Side-chain replacements in an antibody against a Myb-like domain-containing protein

The target is a Myb-like domain-containing protein from Mesangiospermae.

Target sequence: MCTFQQSPKKTSEGSNGRTSMREFSEDEETLIAMMFKLVGKRWHLIAGRIPGRTAEEIEMYWTSKYSS

Starting antibody Fv, numbered sequentially along each chain: VH: QVQLVQSGAEVKKPGASVKVSCKASGYTNTLYAIHWVRQAPGQGLEWMGYIRPSDGSTNYHQNFKDRVTMTRDTSISTAYMELSRLRSDDTAVYYCARTFNLGDIWSGFDPWGQGTTVTVSS VL: DIVMSQSPSSLSASVGDRVTITCKSSQSLLNSELERNALAWYQQKPGKSPKLLIQWADIRESGVPDRFSGSGSGTDFTLTISSLQPEDFATYYCQQFYSGWTFGQGTKLEIK

All structures and binding outcomes described here are computed predictions, and none comes from an experiment.

Q: What does light Y98D, in CDR-L3, do to the starting design?

A: The variant ranks about level with it, so the replacement is set aside. Neither tyrosine nor aspartate keeps a lasting contact with the target. Elsewhere, light E35 forms a salt bridge with target R42, without evident benefit.

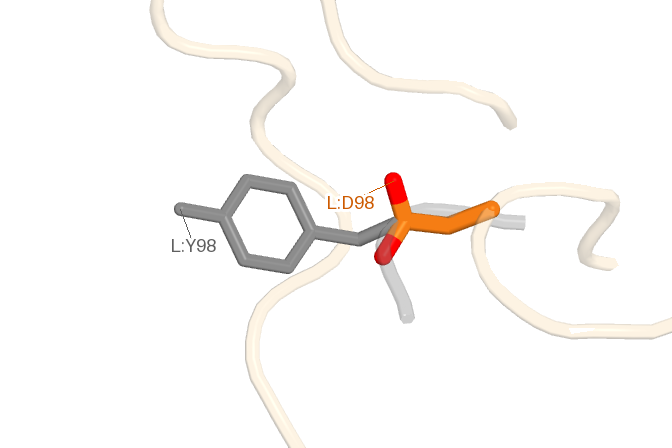
Light Y98D, with the old side chain gray and the new one orange; target residues, blue in the close-ups, are too distant to appear here. The close-ups each come from a single predicted structure, whose polar contacts are dashed; the text goes by what most predictions agree on, which may be fewer bonds.

Q: How does the CDR-H3 pair heavy L102Y/S107E fare?

A: The ranking holds steady, and the starting design stays. Heavy L102 lies against target L31, M35 and R49, whereas the tyrosine keeps target L31 and hydrogen-bonds to the R49 backbone. Heavy E107 retains the serine's contact with target M34 and adds a salt bridge to K37. Among other shifts, heavy F100 loses target L31 and heavy I105 trades target M35 for M34, so polar gains may be offset by poorer packing.

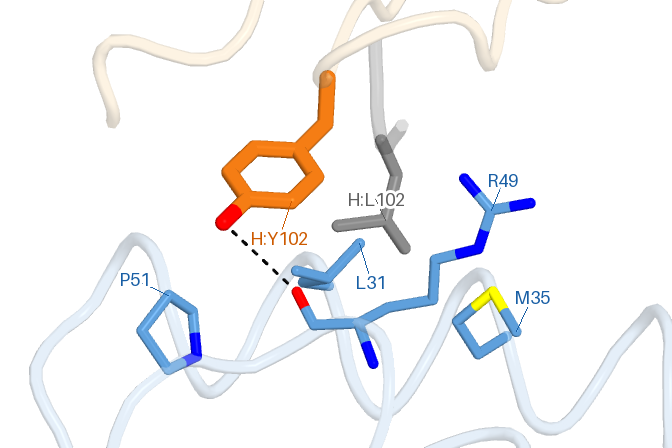
Heavy L102Y with target L31, M35, R49 and P51.

Q: What comes of light A38Y, in CDR-L1?

A: It ranks higher and becomes the best design so far. Neither residue consistently touches the target, but others gain contacts: heavy I105 meets target L38, light L34 meets target V39, and light E35 pairs with target R42. The larger side chain may help position the binding loops. Since that salt bridge also appears in both earlier variants, the added hydrophobic packing is the likelier explanation.

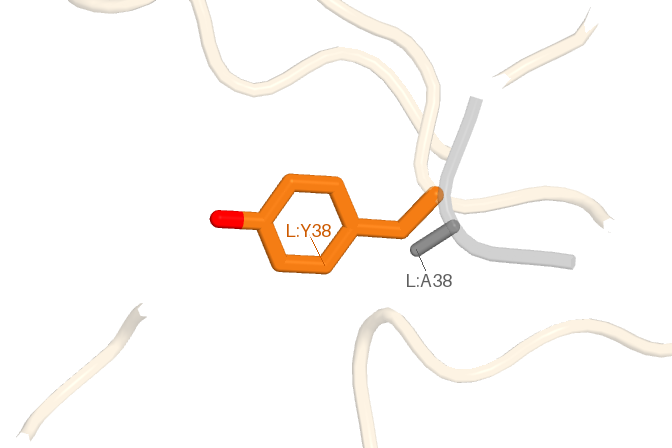
Light A38Y, with no target residue near enough to show.

Q: What happens with heavy L31W/light W56A, in CDR-H1 and CDR-L2?

A: This pair ranks lower and is dropped. Heavy W31 touches target D27, T30 and L31, as the leucine does. Light A56, however, gives up the tryptophan's broad contact with target M34, K37 and L38. Other losses include the hydrogen bond from heavy T30 to target D27. Removing the light-chain ring is a plausible cause, though the two effects cannot be separated.

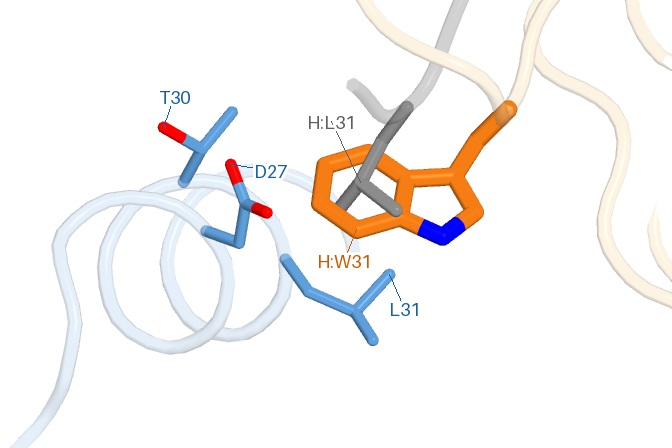
Heavy L31W beside target D27, T30 and L31.

Q: And heavy L31Y, made alone?

A: Its rank is essentially unchanged, and leucine stays. The tyrosine still rests against target D27 and L31 but loses target T30. Heavy F100 also loses target T30, and heavy S107 leaves target M34. In this setting the ring seems tolerated without offering an advantage.

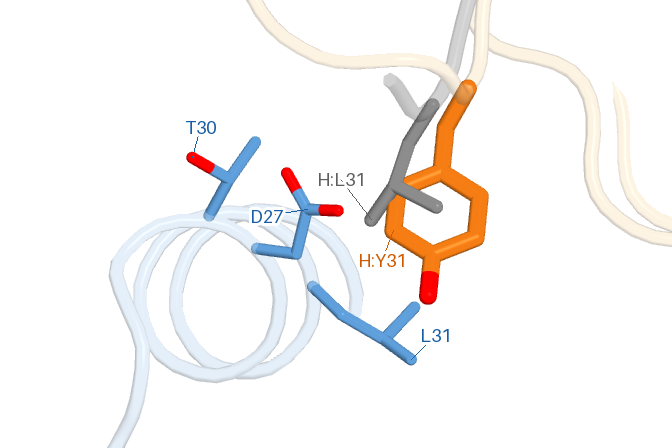
Heavy L31Y with target D27, T30 and L31.

Q: How does light E33A, in CDR-L1, compare?

A: It ranks lower, so the glutamate is retained. Light E33 lies along target L45 and forms a salt bridge with target R49. Alanine, short and uncharged, does neither. With no other contacts changing, these interactions probably account for the difference.

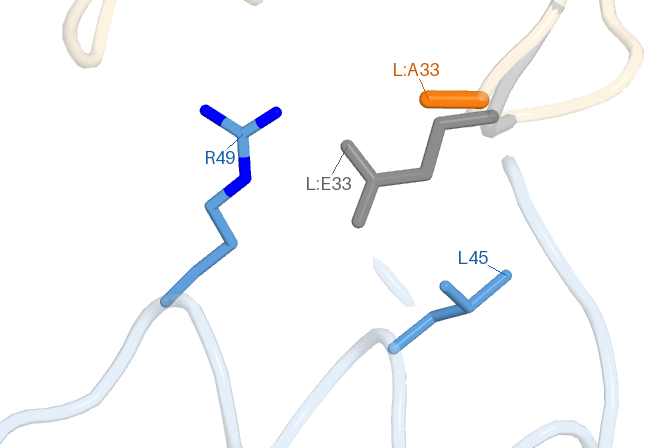
Light E33A with target L45 and R49.

Q: What is the effect of heavy N29H/light Y98V, in CDR-H1 and CDR-L3?

A: There is no real change in rank, and neither is kept. Heavy N29 touches target D27 and hydrogen-bonds to target T30, contacts the histidine does not maintain. Light position 98 stays out of contact with either side chain. A new hydrogen bond from heavy T28 to target E26 may compensate, or the asparagine's contacts may simply be worth little.

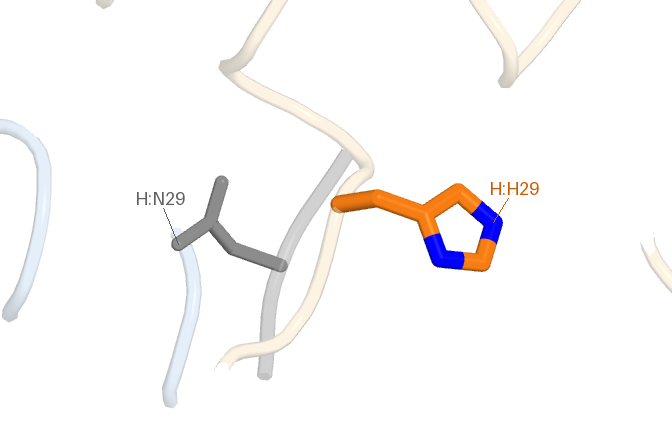
Heavy N29H, with the old binder laid onto the new pose and no target residue close enough to draw.

Q: What about heavy N29R, at the same CDR-H1 position?

A: This variant ranks alongside the best design so far and is not adopted. Arginine keeps a hydrogen bond to target T30, leaves target D27, and engages target E26 through a salt bridge and a hydrogen bond to its backbone. The cost of ordering a long side chain and stripping water from its charge may cancel the gain.

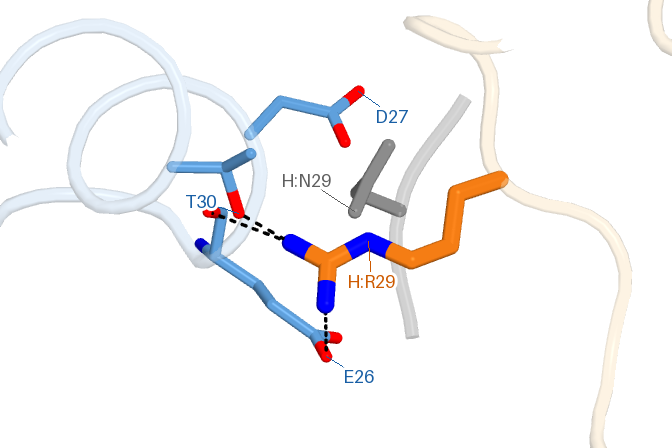
Heavy N29R with target E26, D27 and T30.

Q: How does heavy L102Y, in CDR-H3, do as a single replacement?

A: It ranks higher and joins light A38Y in the best design so far. The leucine here touches only target L31, while the tyrosine also reaches target F4. Heavy L31 gains contact with F4 too, although heavy I105 loses target R49. An aromatic ring suits a phenylalanine neighbor, so a larger hydrophobic cluster may explain the rise. The earlier tyrosine variant shows no F4 contact, but it both carries heavy S107E and lacks light A38Y, and either difference could matter.

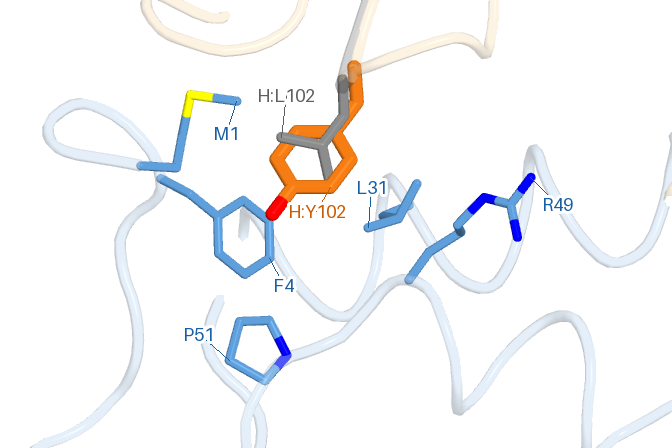
Heavy L102Y among target M1, F4, L31, R49 and P51.

Q: What does heavy S57N, in CDR-H2, bring?

A: The rank stays about where it is, and serine remains. Neither small polar residue settles against the target. Heavy N29 gains contact with target T30 while light E61 loses a salt bridge to target K37, with no apparent net effect.

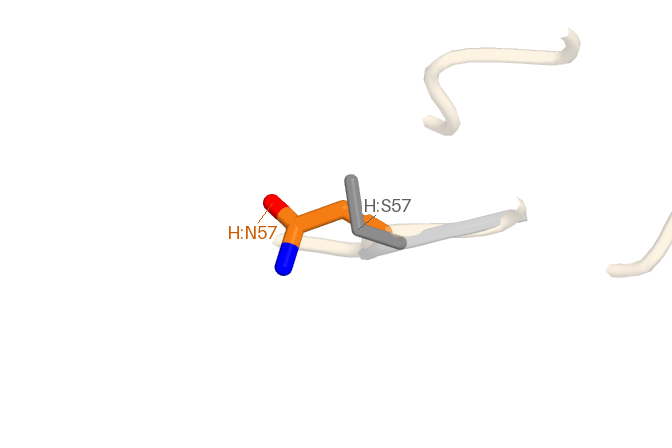
Heavy S57N, with no target residue within drawing distance.

Q: Where does light N31H/I59S, in CDR-L1 and CDR-L2, place?

A: The pair ranks higher, and both replacements are carried forward. Light H31 brushes target R49, where the asparagine has no regular contact. Light S59 gives up the isoleucine's faint contact with target K37. Such marginal changes do not explain the improvement, and neither replacement can be credited alone.

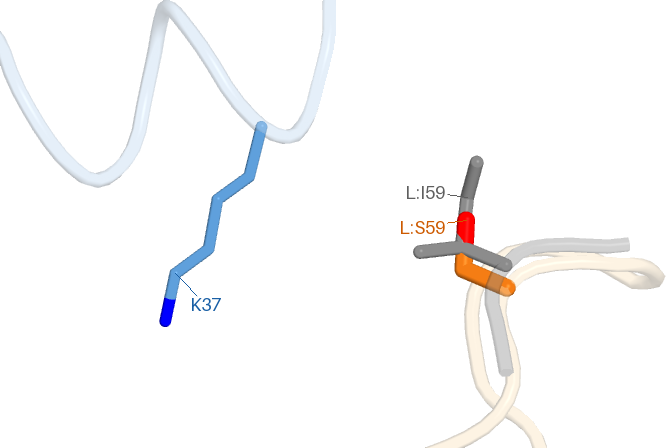
Light I59S with target K37.

Q: What follows from heavy L31G, in CDR-H1?

A: The variant ranks lower and is discarded. Heavy L31 nestles among target F4, D27, T30 and L31, and glycine loses that whole patch. The missing hydrophobic side chain is the likely reason, perhaps together with a more flexible loop.

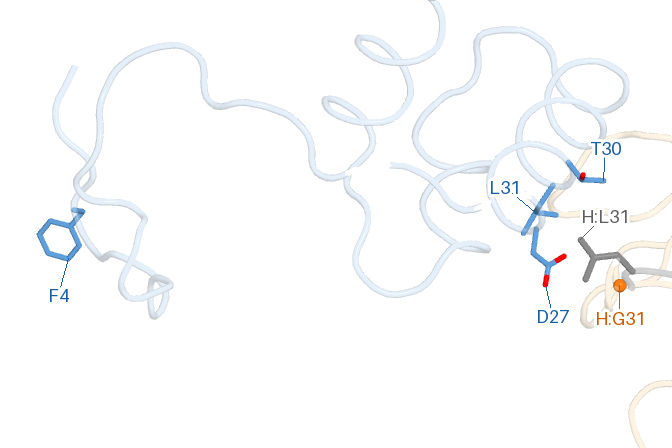
Heavy L31G with target F4, D27, T30 and L31.

Q: How does heavy N29S, in the same loop, turn out?

A: It ranks about the same and is not kept. Asparagine sits against target T30, while the shorter serine only grazes target D27 and T30. As with histidine and arginine, the exact contacts here appear to matter little.

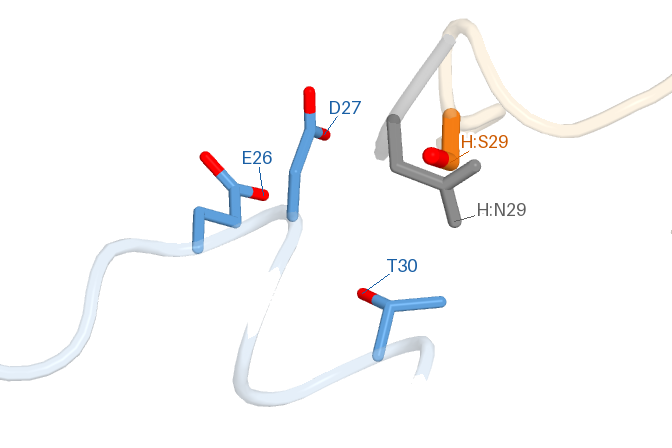
Heavy N29S near target E26, D27 and T30.

Q: What does heavy F100R/light E33D, in CDR-H3 and CDR-L1, do?

A: It ranks far lower, and both are rejected. The variant cannot be placed reliably on the target, so its contacts are unknown. Beforehand, heavy F100 covers target T30, L31 and M34, and light E33 reaches target L45 and R49. Arginine would bring charge to a largely nonpolar patch, and aspartate might be too short to pair well with R49. Either or both could be responsible.

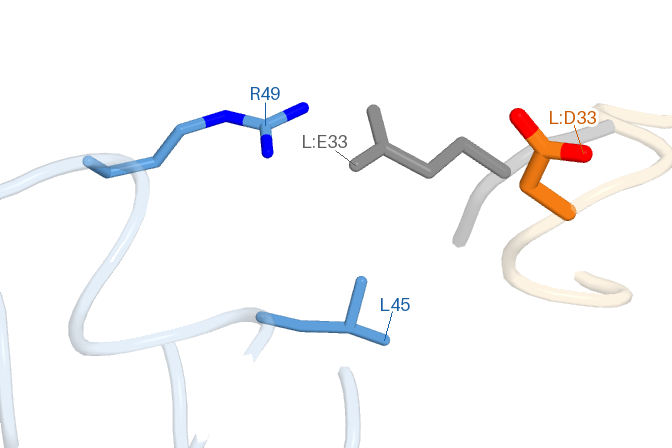
Light E33D with target L45 and R49, the variant laid onto the earlier design's pose.

Q: How does heavy L31Y/light S59L, in CDR-H1 and CDR-L2, fare?

A: This combination ranks lower and is left behind. Heavy Y31 keeps only target D27, losing target F4, T30 and L31. Light L59 gains contact with target K37, and heavy Y102 with target R49. Tyrosine at heavy 31, tolerated earlier, may fit less well now that heavy Y102 and target F4 share the patch. Reversing the polar change at light 59 could also contribute.

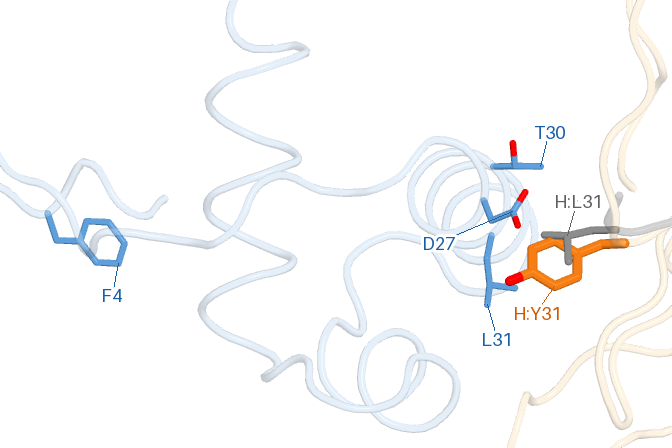
Heavy L31Y with target F4, D27, T30 and L31.

Q: What happens when heavy N29E puts an acid in CDR-H1?

A: The ranking scarcely moves, and asparagine stays. Glutamate loses the contact with target T30 and establishes no other. Staying clear of the target may be why its charge is tolerated despite the acidic target E26 and D27.

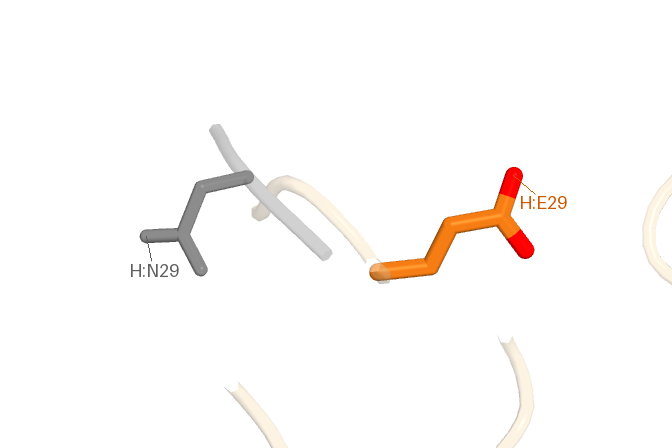
Heavy N29E, with the old binder laid onto the new pose and no target residue near enough to show.

Q: What is the result of heavy T30D/light R36W, in CDR-H1 and CDR-L1?

A: The variant ranks far lower and is set aside. Heavy T30 hydrogen-bonds to target D27, whereas aspartate puts a negative charge beside that acid. Light W36 still leans on target L38 but lacks the arginine's hydrogen bond to its backbone. Both charge repulsion and lost hydrogen bonds plausibly contribute, in unknown shares.

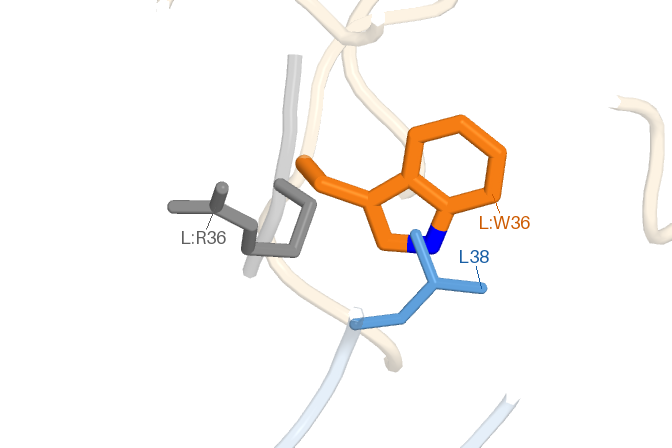
Light R36W with target L38.

Q: And light R36Y on its own?

A: It too ranks far lower, so arginine remains. Tyrosine touches target L38 without making the backbone hydrogen bond. In the same loop, light E33 loses contact with target L45, and light L34 loses its backbone hydrogen bond to target R42. New heavy-chain contacts with target C2, E26 and M34 do not make up for this. The arginine probably helps anchor CDR-L1 as a whole.

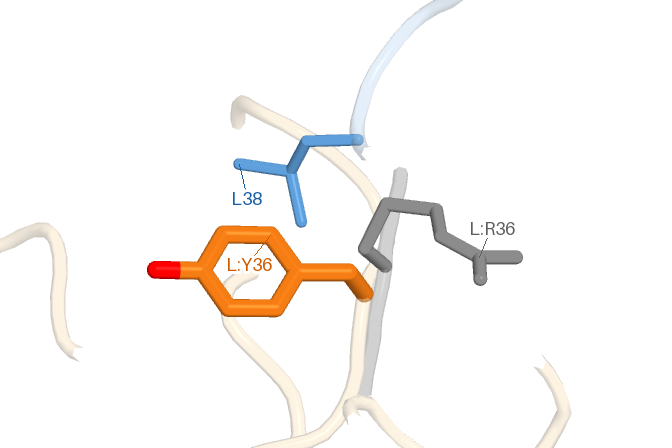
Light R36Y with target L38.

The best design overall carries heavy L102Y and light N31H/A38Y/I59S. It ranks far higher than the start, and its interface is predicted with confidence.

Final sequence: VH: QVQLVQSGAEVKKPGASVKVSCKASGYTNTLYAIHWVRQAPGQGLEWMGYIRPSDGSTNYHQNFKDRVTMTRDTSISTAYMELSRLRSDDTAVYYCARTFNYGDIWSGFDPWGQGTTVTVSS VL: DIVMSQSPSSLSASVGDRVTITCKSSQSLLHSELERNYLAWYQQKPGKSPKLLIQWADSRESGVPDRFSGSGSGTDFTLTISSLQPEDFATYYCQQFYSGWTFGQGTKLEIK

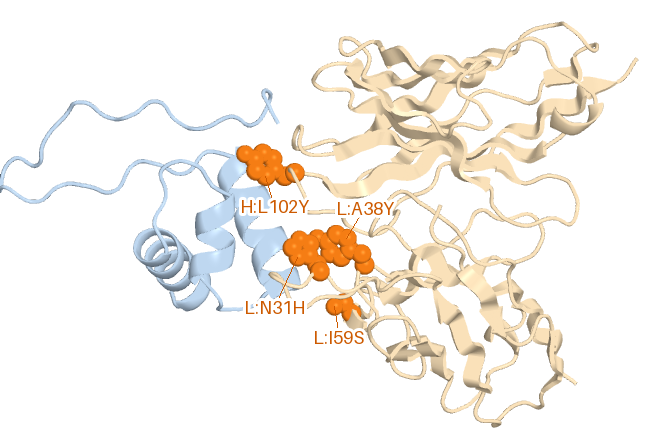
The whole final complex, with the target pale blue, the binder pale orange and the side chains that differ from the start as orange spheres.

The predictions favor a binder that covers the target's hydrophobic helical surface with substantial nonpolar side chains. Leucine at heavy 31 and tyrosine at heavy 102 gather around target F4 and L31. Heavy F100 covers target T30, L31 and M34, heavy I105 meets target M35 and L38, and light W56 spans target M34, K37 and L38. Support for heavy F100 and light W56 comes from paired replacements, and for heavy I105 from contacts alone.

Around this core, they favor specific polar partners: arginine at light 36 for the backbone of target L38, glutamate at light 33 for target R49, and probably a neutral hydrogen-bond donor at heavy 30 for target D27. Heavy D104 and light E35 add modelled salt bridges to target R49 and R42, respectively. Tyrosine at light 38 appears to help indirectly, and light H31 and S59 are favored as a pair. Heavy 29, heavy 57 and light 98 tolerate the replacements tried.

For predicted binding, the changes to avoid are stripping the side chain from heavy 31 or light 33 and putting an aromatic residue at light 36. Charge at heavy 100, an acid at heavy 30 and a small residue at light 56 are also suspect. An extra salt bridge does not by itself ensure a higher rank.